Biochemist: The target is a YCII-related domain-containing protein from Pantoea: MLFAVRFYDRADRADIRKIYMDAHLQWLESVRSGVLIAGSLREHATAHPDGALWIVEAESKEAVETLLKQDPFWQVGLRHNVDIRLWSKAFDSPVTL

The starting antibody Fv, numbered sequentially along each chain, is: VH: EVQLVQSGAEVKKPGESLKISCKGSGYTFTKHILGWVRQMPGKGLEWMGDIDPEISVSYYSEKFKVQVTISADKSISTAYLQWSSLKASDTAMYYCARLRGPDAKDYGYWGQGTLVTVSS VL: DIVMTQTPLSLSVTPGQPASISCRSSQSLLGSDGSSRLHWYLQKPGQSPQLLIYEASNRFEGVPDRFSGSGSGTDFTLKISRVEAEDVGVYYCMQTITLQVTFGQGTKVEIK

The predicted pose of the binder on its target:
């Protein structure tokens, strides 16, 4: 199953994002087999990121929850909230970004 | 001037609880991450964990995760390291340390240390 | 966990002579901004640790220019160009590339 995972970060915490970015990226690399797409979200081109969007392949919503709690950004409290929804591709072809 | 002042030396018995403190001054306490470092007698430095005092979120070394609790009281600019049940192997010097700045991950400022002795 | 290996474990130096300490990591410490997450500390006898060098090569405020750091990735060196009596103590490297922070085992520097 595929899940869309939408993170909402704590406001005004660019500092902890910057401190822990390397740990976050290293962890993301280690879980790329499950976290198929990962990226930050921001309101406009010059804004600081305020969340993230992942596409995750997992057996259940509970498996997604277990995985995301390993993320350094979750562990240090950057992520304030998360929304997890089942996700389906509109087309059968592979996604290229 | 950034200062970290730790609570005084402790002599305890196995099985007793303990909470040691680290009071920050000369800076805005909630704006900086603070960590704890252990040094066993004659041994090197071991990182135990960090706390973000603004949101009271702690994260731990896997070695110490179930052994200690790291907390803070931002109303008095104080961080804590706590054991529910001390062991003789907890005998060590304990340092608190603050990150150099908001974009740093290295400890720039250190407390004077708290010696904890656990013996029967 | 990332293992940090220091060599030598102890060093006896004639005053005024140079000293060199090596630190090797079990994996790369190179951050996304191109700097290495490797830091050097000195613990003088009876004192708390103090920061000397951050991010491999930057001296912390108040650190004498006889201290210098070099290296990147997995192999790092701390150099003292002319050792003074106040430089005695134990030197530690520390990595912060991962959430699990680790120190080297320490290098004791003494004056002979």
């Amino acid at each position: 199953m595929l899940f869309a995972v939408r993170f909402y970060d704590r406001a005004d915490r660019a500092d902890i994002r910057k401190i822990y970015m390397d740990a976050h990226l290293q962890w993301l690399e280690s879980v790329r087999s499950g976290v198929l797409i990962a990226g930050s979200l921001r309101e406009h081109a010059t804004a600081h990121p305020d969340g993230a969007l992942w596409i995750v392949e997992a057996e259940s919503k509970e498996a997604v929850e277990t995985l995301l709690k390993q993320d350094p950004f979750w562990q240090v409290g950057l992520r304030h909230n998360v929304d997890i929804r089942l996700w389906s591709k509109a087309f059968d072809s592979p996604v290229t970004l | 001037e950034v200062q970290l002042v730790q609570s005084g030396a402790e002599v305890k018995k196995p099985g007793e609880s303990l909470k040691i403190s680290c009071k920050g001054s000369g800076y805005t306490f909630t704006k900086h991450i603070l960590g704890w470092v252990r040094q066993m007698p004659g041994k090197g430095l071991e990182w135990m964990g960090d706390i973000d005092p603004e949101i009271s979120v702690s994260y731990y070394s896997e070695k110490f995760k179930v052994q200690v609790t790291i907390s803070a009281d931002k109303s008095i600019s104080t961080a804590y390291l706590q054991w529910s049940s001390l062991k003789a192997s907890d005998t060590a010097m304990y340092y608190c340390a603050r990150l150099r700045g908001p974009d740093a991950k290295d400890y720039g400022y250190w407390g004077q240390g708290t010696l904890v002795t656990v013996s029967s | 966990d990332i293992v940090m290996t220091q060599t030598p474990l102890s060093l006896s130096v004639t005053p005024g002579q140079p000293a060199s300490i090596s630190c090797r990591s079990s994996q790369s410490l190179l951050g996304s901004d191109g700097s290495s997450r490797l830091h050097w500390y000195l613990q003088k006898p009876g004192q708390s640790p103090q920061l000397l060098i951050y991010e491999a090569s930057n001296r912390f405020e108040g650190v004498p220019d006889r201290f210098s750091g070099s290296g990147s990735g997995t192999d790092f060196t701390l150099k003292i160009s002319r050792v003074e009596a106040e430089d005695v103590g134990v030197y530690y490297c520390m990595q912060t590339i991962t959430l699990q922070v680790t120190f080297g085992q320490g290098t004791k520097v003494e004056i002979k």

Structural biologist: All structures and binding changes here are computed predictions, not laboratory measurements.

Biochemist: True or false: heavy p.Val57Met/light p.Leu99Tyr would cost the binder some predicted binding.

Structural biologist: True, much of it is predicted to go. In the starting design, heavy Val57 rests against target Val76 and Gly77, and light Leu99 against target Tyr20, Pro72 and Gln75. Larger side chains may not fit there, but the variant cannot be placed reliably enough to tell. The starting design remains the parent.

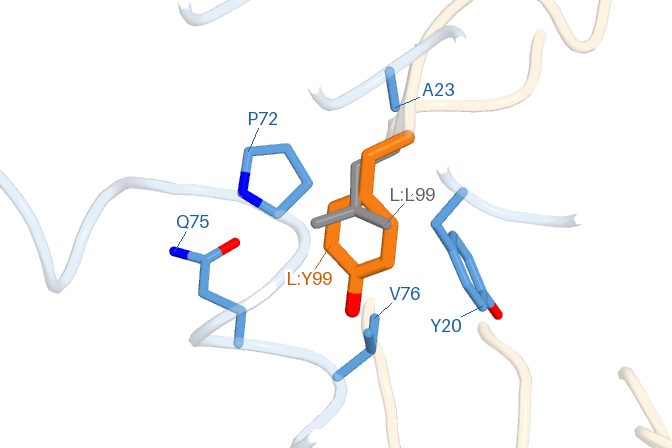
Light p.Leu99Tyr, with the old side chain gray and the new one orange, beside target Tyr20, Pro72 and Gln75 in blue. Each close-up shows one of several predicted models, with close polar atoms joined by dashes; a bond that most other predictions lack is treated as absent in the text.

Biochemist: Could light p.Ser32Tyr/light p.Ile97Leu give a tighter hold on the target?

Structural biologist: Yes, a tighter predicted hold, and this becomes the parent. In CDR-L1, Tyr32 gives up serine's side-chain hydrogen bond to target Asp22, keeps the backbone one, and leans on target Met21. In CDR-L3, Leu97 preserves the contact with target Asp22 and the backbone hydrogen bond to Ala23, and also reaches Gln26. Either edit may help by burying more surface.

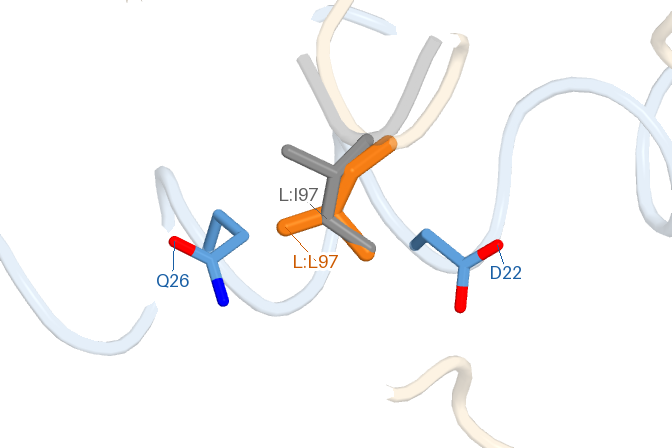
Light p.Ile97Leu with target Asp22 and Gln26.

Biochemist: True or false: relative to the parent, light p.Tyr32Ser/light p.Arg37Ser would favor binding.

Structural biologist: False; predicted binding is about the same, so the parent stays. Light Ser37 loses arginine's salt bridge to target Asp22, while light Ser32 trades the target Met21 contact for its old hydrogen bond to Asp22. The changes may offset each other, but the salt bridge seems dispensable.

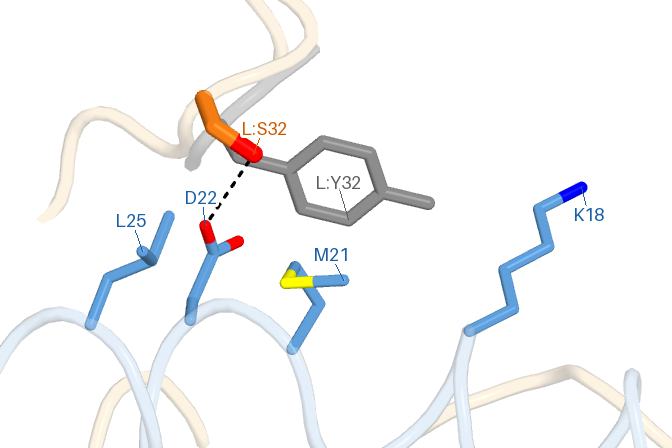
Light p.Tyr32Ser with target Met21, Asp22 and Leu25.

Biochemist: True or false: light p.Thr96Leu/light p.Thr98Ser would cost some binding.

Structural biologist: False; modelled binding is retained, and the parent is unchanged. In CDR-L3, position 96 has no consistent target contact with either side chain, and position 98 only grazes the target, at Ala23 before and also Gln26 afterward. Such peripheral residues probably have little to lose.

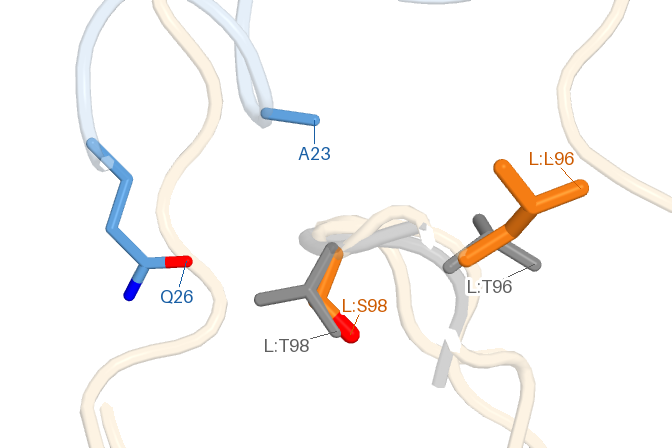
Light p.Thr96Leu/light p.Thr98Ser with target Ala23 and Gln26.

Biochemist: Could light p.Gly31His/light p.Arg37Val tighten the hold?

Structural biologist: No, the predicted hold is far looser, and both edits are dropped. In the parent, light Gly31 skims target Asp22 and light Arg37 pairs with its charge. The variant has no dependable pose. Since serine was tolerated at light 37, replacing the flexible glycine is a suspect, though branched valine could also disturb the loop.

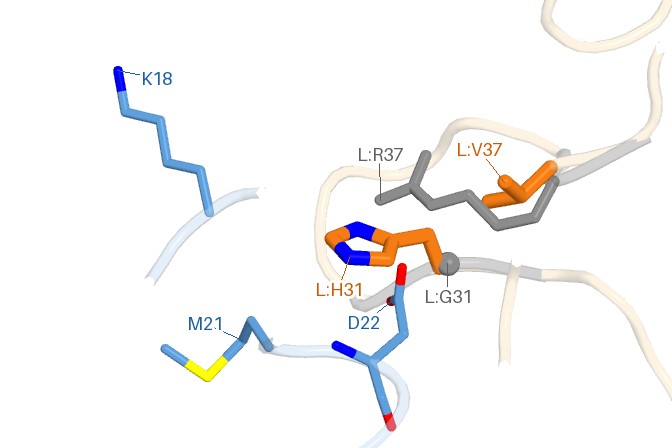
Light p.Gly31His/light p.Arg37Val laid onto the parent's pose, with target Lys18, Met21 and Asp22.

Biochemist: True or false: compared with the parent, heavy p.Ala104Ser/heavy p.Lys105Arg would favor binding.

Structural biologist: True in the predictions, and both edits carry forward. In CDR-H3, position 104 still only brushes target Ile19. Heavy Lys105 touched Ile19 and hydrogen-bonded to the backbone of target Lys18; arginine instead lies against both Ile19 and Tyr20. Heavy Ile33 and Tyr59 also regain contact with target Tyr20. Arginine's flat guanidinium group may suit that aromatic ring.

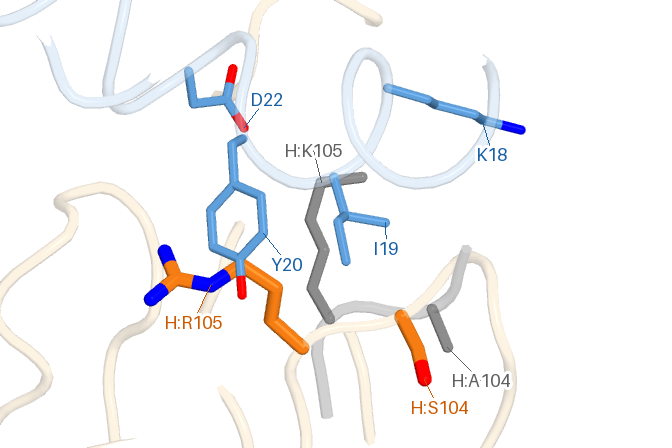
Heavy p.Ala104Ser/heavy p.Lys105Arg with target Lys18, Ile19 and Tyr20.

Biochemist: True or false: light p.Arg37Lys/light p.Val101Ile would sacrifice some binding.

Structural biologist: False; computed binding holds about level, and the parent stays. Lysine keeps the positive charge and the salt bridge to target Asp22, though with less packing. Light position 101 makes no lasting target contact before or after.

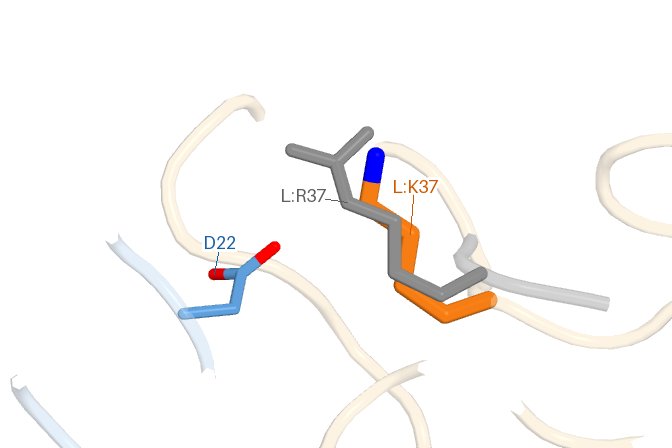
Light p.Arg37Lys with target Asp22.

Biochemist: Could heavy p.Arg105Lys/light p.Leu97Ile/light p.Val101Gln give a firmer hold?

Structural biologist: No, a looser one is predicted, so none is kept. Heavy Lys105 loses touch with target Tyr20, as does heavy Tyr59, and light Ile97 no longer reaches target Gln26. Light Gln101 remains off the interface. The lost packing is a plausible cause, but no single edit can be blamed.

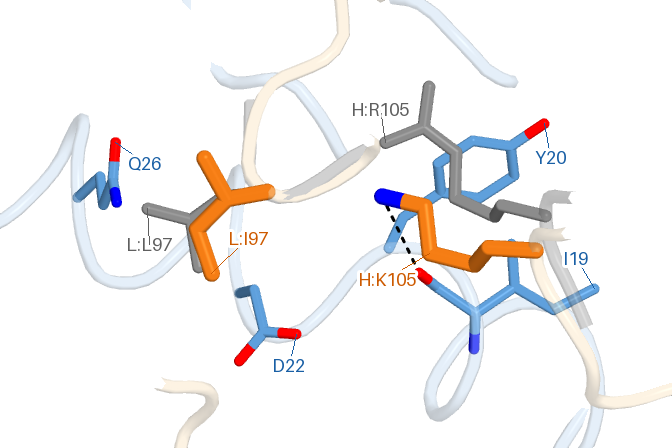
Heavy p.Arg105Lys/light p.Leu97Ile with target Ile19, Tyr20, Asp22 and Gln26.

Biochemist: True or false: relative to the parent, heavy p.Asp52Leu/heavy p.Ser58Phe/light p.Gly31Ala would favor binding.

Structural biologist: False; it strongly disfavors predicted binding, and the parent stands. In CDR-H2, Asp52 forms a salt bridge with target Arg13. Leucine touches target Ile16 instead, leaving Arg13 close to the like charge of heavy Lys31. Heavy 58 and light 31 stay marginal to the interface. Losing the charge pair probably hurts, although the glycine edit may contribute.

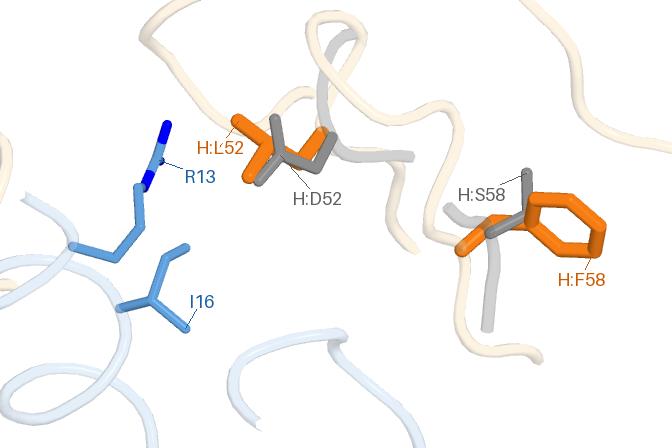
Heavy p.Asp52Leu/heavy p.Ser58Phe with target Arg13 and Ile16.

Biochemist: True or false: heavy p.Tyr59Trp/light p.Arg37Lys/light p.Thr98Leu would cost some binding.

Structural biologist: False; the design gains predicted binding and becomes the parent. Heavy Trp59, in CDR-H2, loses tyrosine's hydrogen bond to target Tyr20 but still covers Tyr20 and Val76. Light Leu98 settles against target Gln26, whereas threonine hardly met the target, and heavy Ile55 picks up target Arg13. Light Lys37 makes no salt bridge to target Asp22 here. Broader nonpolar contact may outweigh the lost polar bonds.

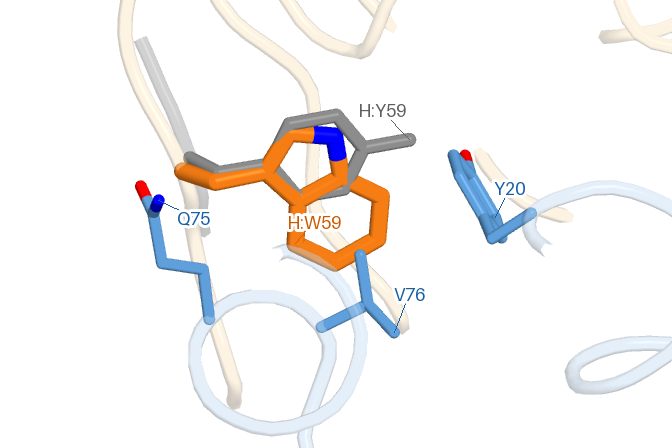
Heavy p.Tyr59Trp with target Tyr20, Gln75 and Val76.

Biochemist: Could heavy p.Arg105Lys/light p.Lys37Leu strengthen the hold?

Structural biologist: No, the modelled hold loosens, and the parent stays. Heavy Lys105 keeps target Ile19 and gains a salt bridge to Asp22, but lets go of Tyr20. Light 37 scarcely reaches Asp22 as either residue. The new charge pair apparently cannot make up for what these edits remove.

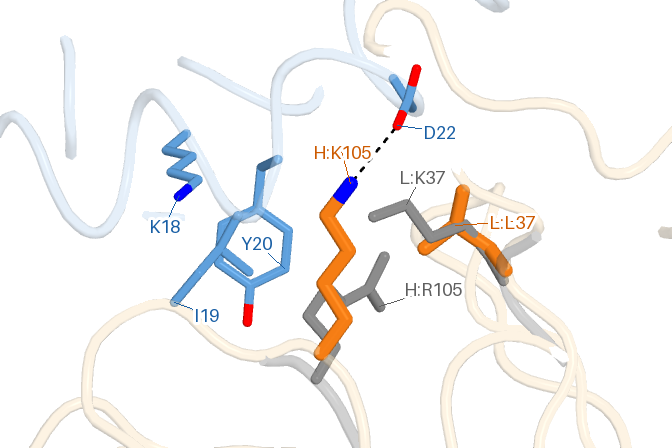
Heavy p.Arg105Lys/light p.Lys37Leu with target Ile19, Tyr20 and Asp22.

Biochemist: True or false: against the parent, heavy p.Ser104Ile/light p.Gly31Lys would favor binding.

Structural biologist: False; predicted binding falls sharply, so neither is kept. Heavy 104 still just skims target Ile19. Light Lys31 forms a salt bridge with target Asp22, yet neighboring light Tyr32 loses its backbone hydrogen bond to that residue. Glycine may permit a loop shape that other residues resist, which would fit the histidine and alanine designs too.

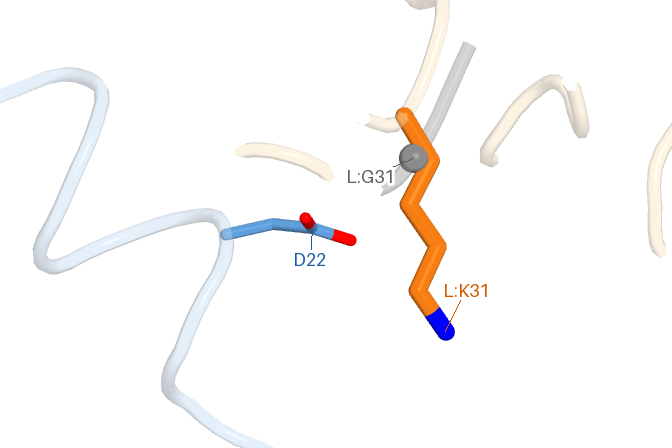
Light p.Gly31Lys with target Asp22.

Biochemist: True or false: heavy p.Trp59Tyr/heavy p.Arg105Lys would give up some binding.

Structural biologist: True, a loss is predicted, and the parent remains. Heavy Tyr59 meets target Gln75 rather than Tyr20 and Val76, which may explain the loss. Heavy Lys105 retains both target Ile19 and Tyr20 this time, so its contacts show no clear disadvantage.

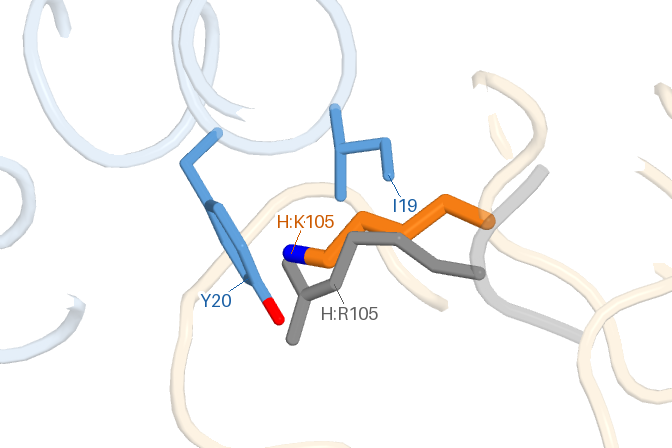
Heavy p.Arg105Lys with target Ile19 and Tyr20.

Biochemist: Could light p.Gly31Asp/light p.Leu99Glu give a tighter hold?

Structural biologist: No, a much looser hold is expected, and both are discarded. With no trustworthy pose, I can only infer why. Light Asp31 replaces the glycine with a negative charge near target Asp22, while light Glu99 puts a charge where leucine nestled against target Tyr20, Pro72 and Gln75.

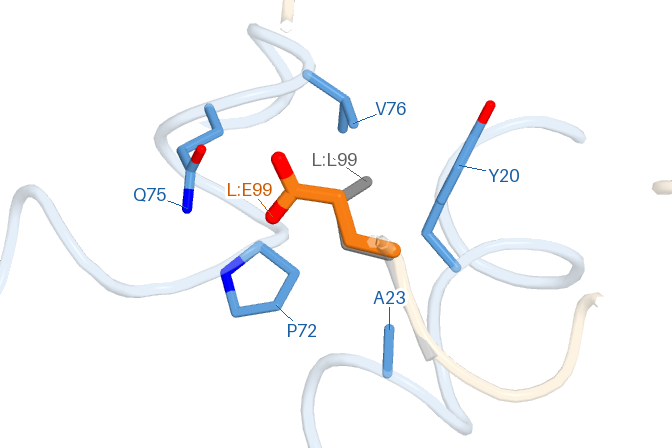
Light p.Leu99Glu laid onto the parent's pose, with target Tyr20, Pro72 and Gln75.

Biochemist: True or false: relative to the parent, heavy p.Ile55Pro/heavy p.Asp103Ala/light p.Leu98Asp would favor binding.

Structural biologist: False; computed binding is far weaker, and the parent stays. Heavy Ile55 spans target Arg10, Arg13 and Gly77, while proline only grazes Arg10. Light Asp98 loses leucine's contact with target Gln26. Heavy Ala103 removes a like charge near target Asp15, but any relief seems too small to offset the lost packing.

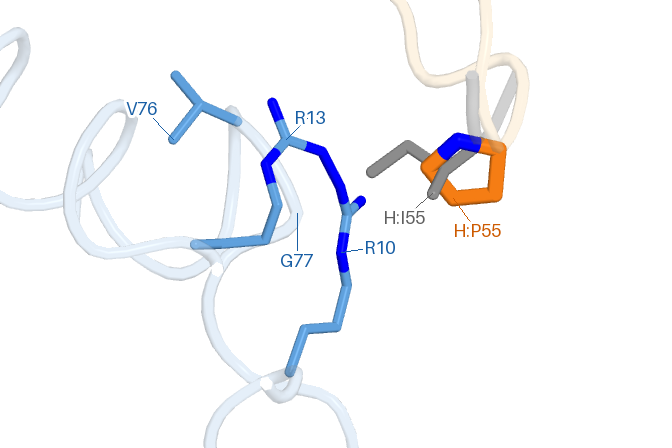
Heavy p.Ile55Pro with target Arg10, Arg13 and Gly77.

Biochemist: True or false: heavy p.Asp103Trp/heavy p.Arg105Trp would cost some binding.

Structural biologist: True, the predicted loss is large, and neither carries forward. Heavy Trp103 replaces the like-charge approach to target Asp15 with packing, and heavy Trp105 still touches target Ile19 and Tyr20. Heavy Ile55 loses target Gly77, and heavy Pro102 loses Asp15. Two bulky rings may strain CDR-H3, but the contacts don't explain so large a drop.

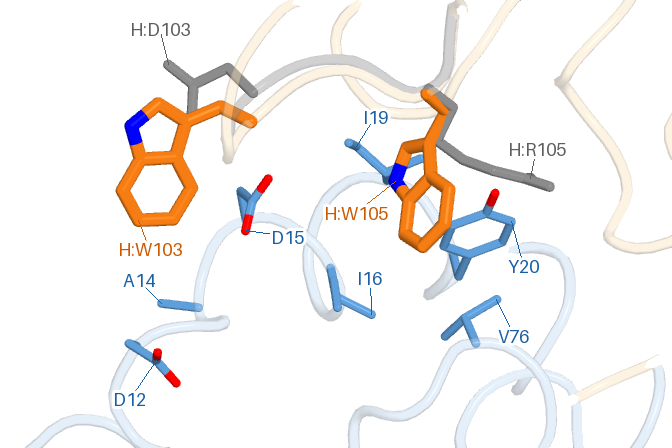
Heavy p.Asp103Trp/heavy p.Arg105Trp, with the parent laid onto the new pose, beside target Asp15, Ile19 and Tyr20.

Biochemist: Which design is best overall?

Structural biologist: The one carrying heavy p.Tyr59Trp/p.Ala104Ser/p.Lys105Arg and light p.Ser32Tyr/p.Arg37Lys/p.Ile97Leu/p.Thr98Leu. It is predicted to bind far better than the start, with a confidently modelled interface. Its sequence is: VH: EVQLVQSGAEVKKPGESLKISCKGSGYTFTKHILGWVRQMPGKGLEWMGDIDPEISVSWYSEKFKVQVTISADKSISTAYLQWSSLKASDTAMYYCARLRGPDSRDYGYWGQGTLVTVSS VL: DIVMTQTPLSLSVTPGQPASISCRSSQSLLGYDGSSKLHWYLQKPGQSPQLLIYEASNRFEGVPDRFSGSGSGTDFTLKISRVEAEDVGVYYCMQTLLLQVTFGQGTKVEIK

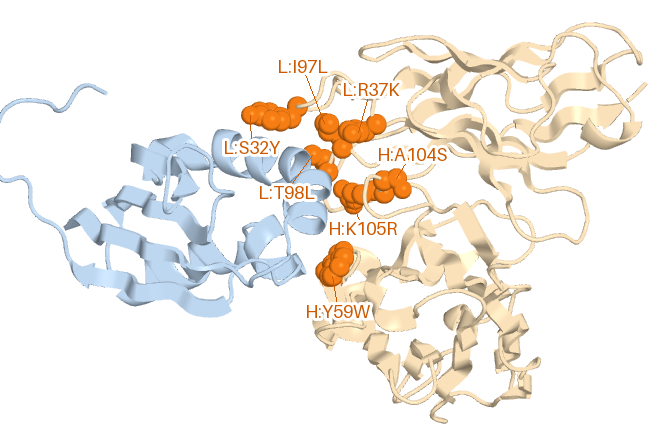
The whole final complex, with the target pale blue, the binder pale orange and side chains that differ from the start as orange spheres.

Biochemist: What does this target want from a binder?

Structural biologist: Because the edits came in groups, individual preferences are inferences. The predictions favor enclosing target Tyr20 with heavy Ile33, tryptophan at heavy 59, arginine at heavy 105 and leucine at light 99. Aliphatic heavy Ile55 and Val57 cover the patch around target Gly77, and acidic heavy Asp52 pairs with target Arg13.

Along the target helix from Met21 to Gln26, they favor tyrosine at light 32 and leucines at light 97 and 98. Backbone hydrogen bonds anchor target Asp22 and Ala23, and light Gln27 hydrogen-bonds to target Gln26. A salt bridge to Asp22 appears optional.

They disfavor designs that replace light Gly31 or heavy Asp52, put tyrosine or a negative charge at light 99, introduce proline at heavy 55, or load CDR-H3 with tryptophans. Overall, they favor well-fitted packing over extra charge pairs.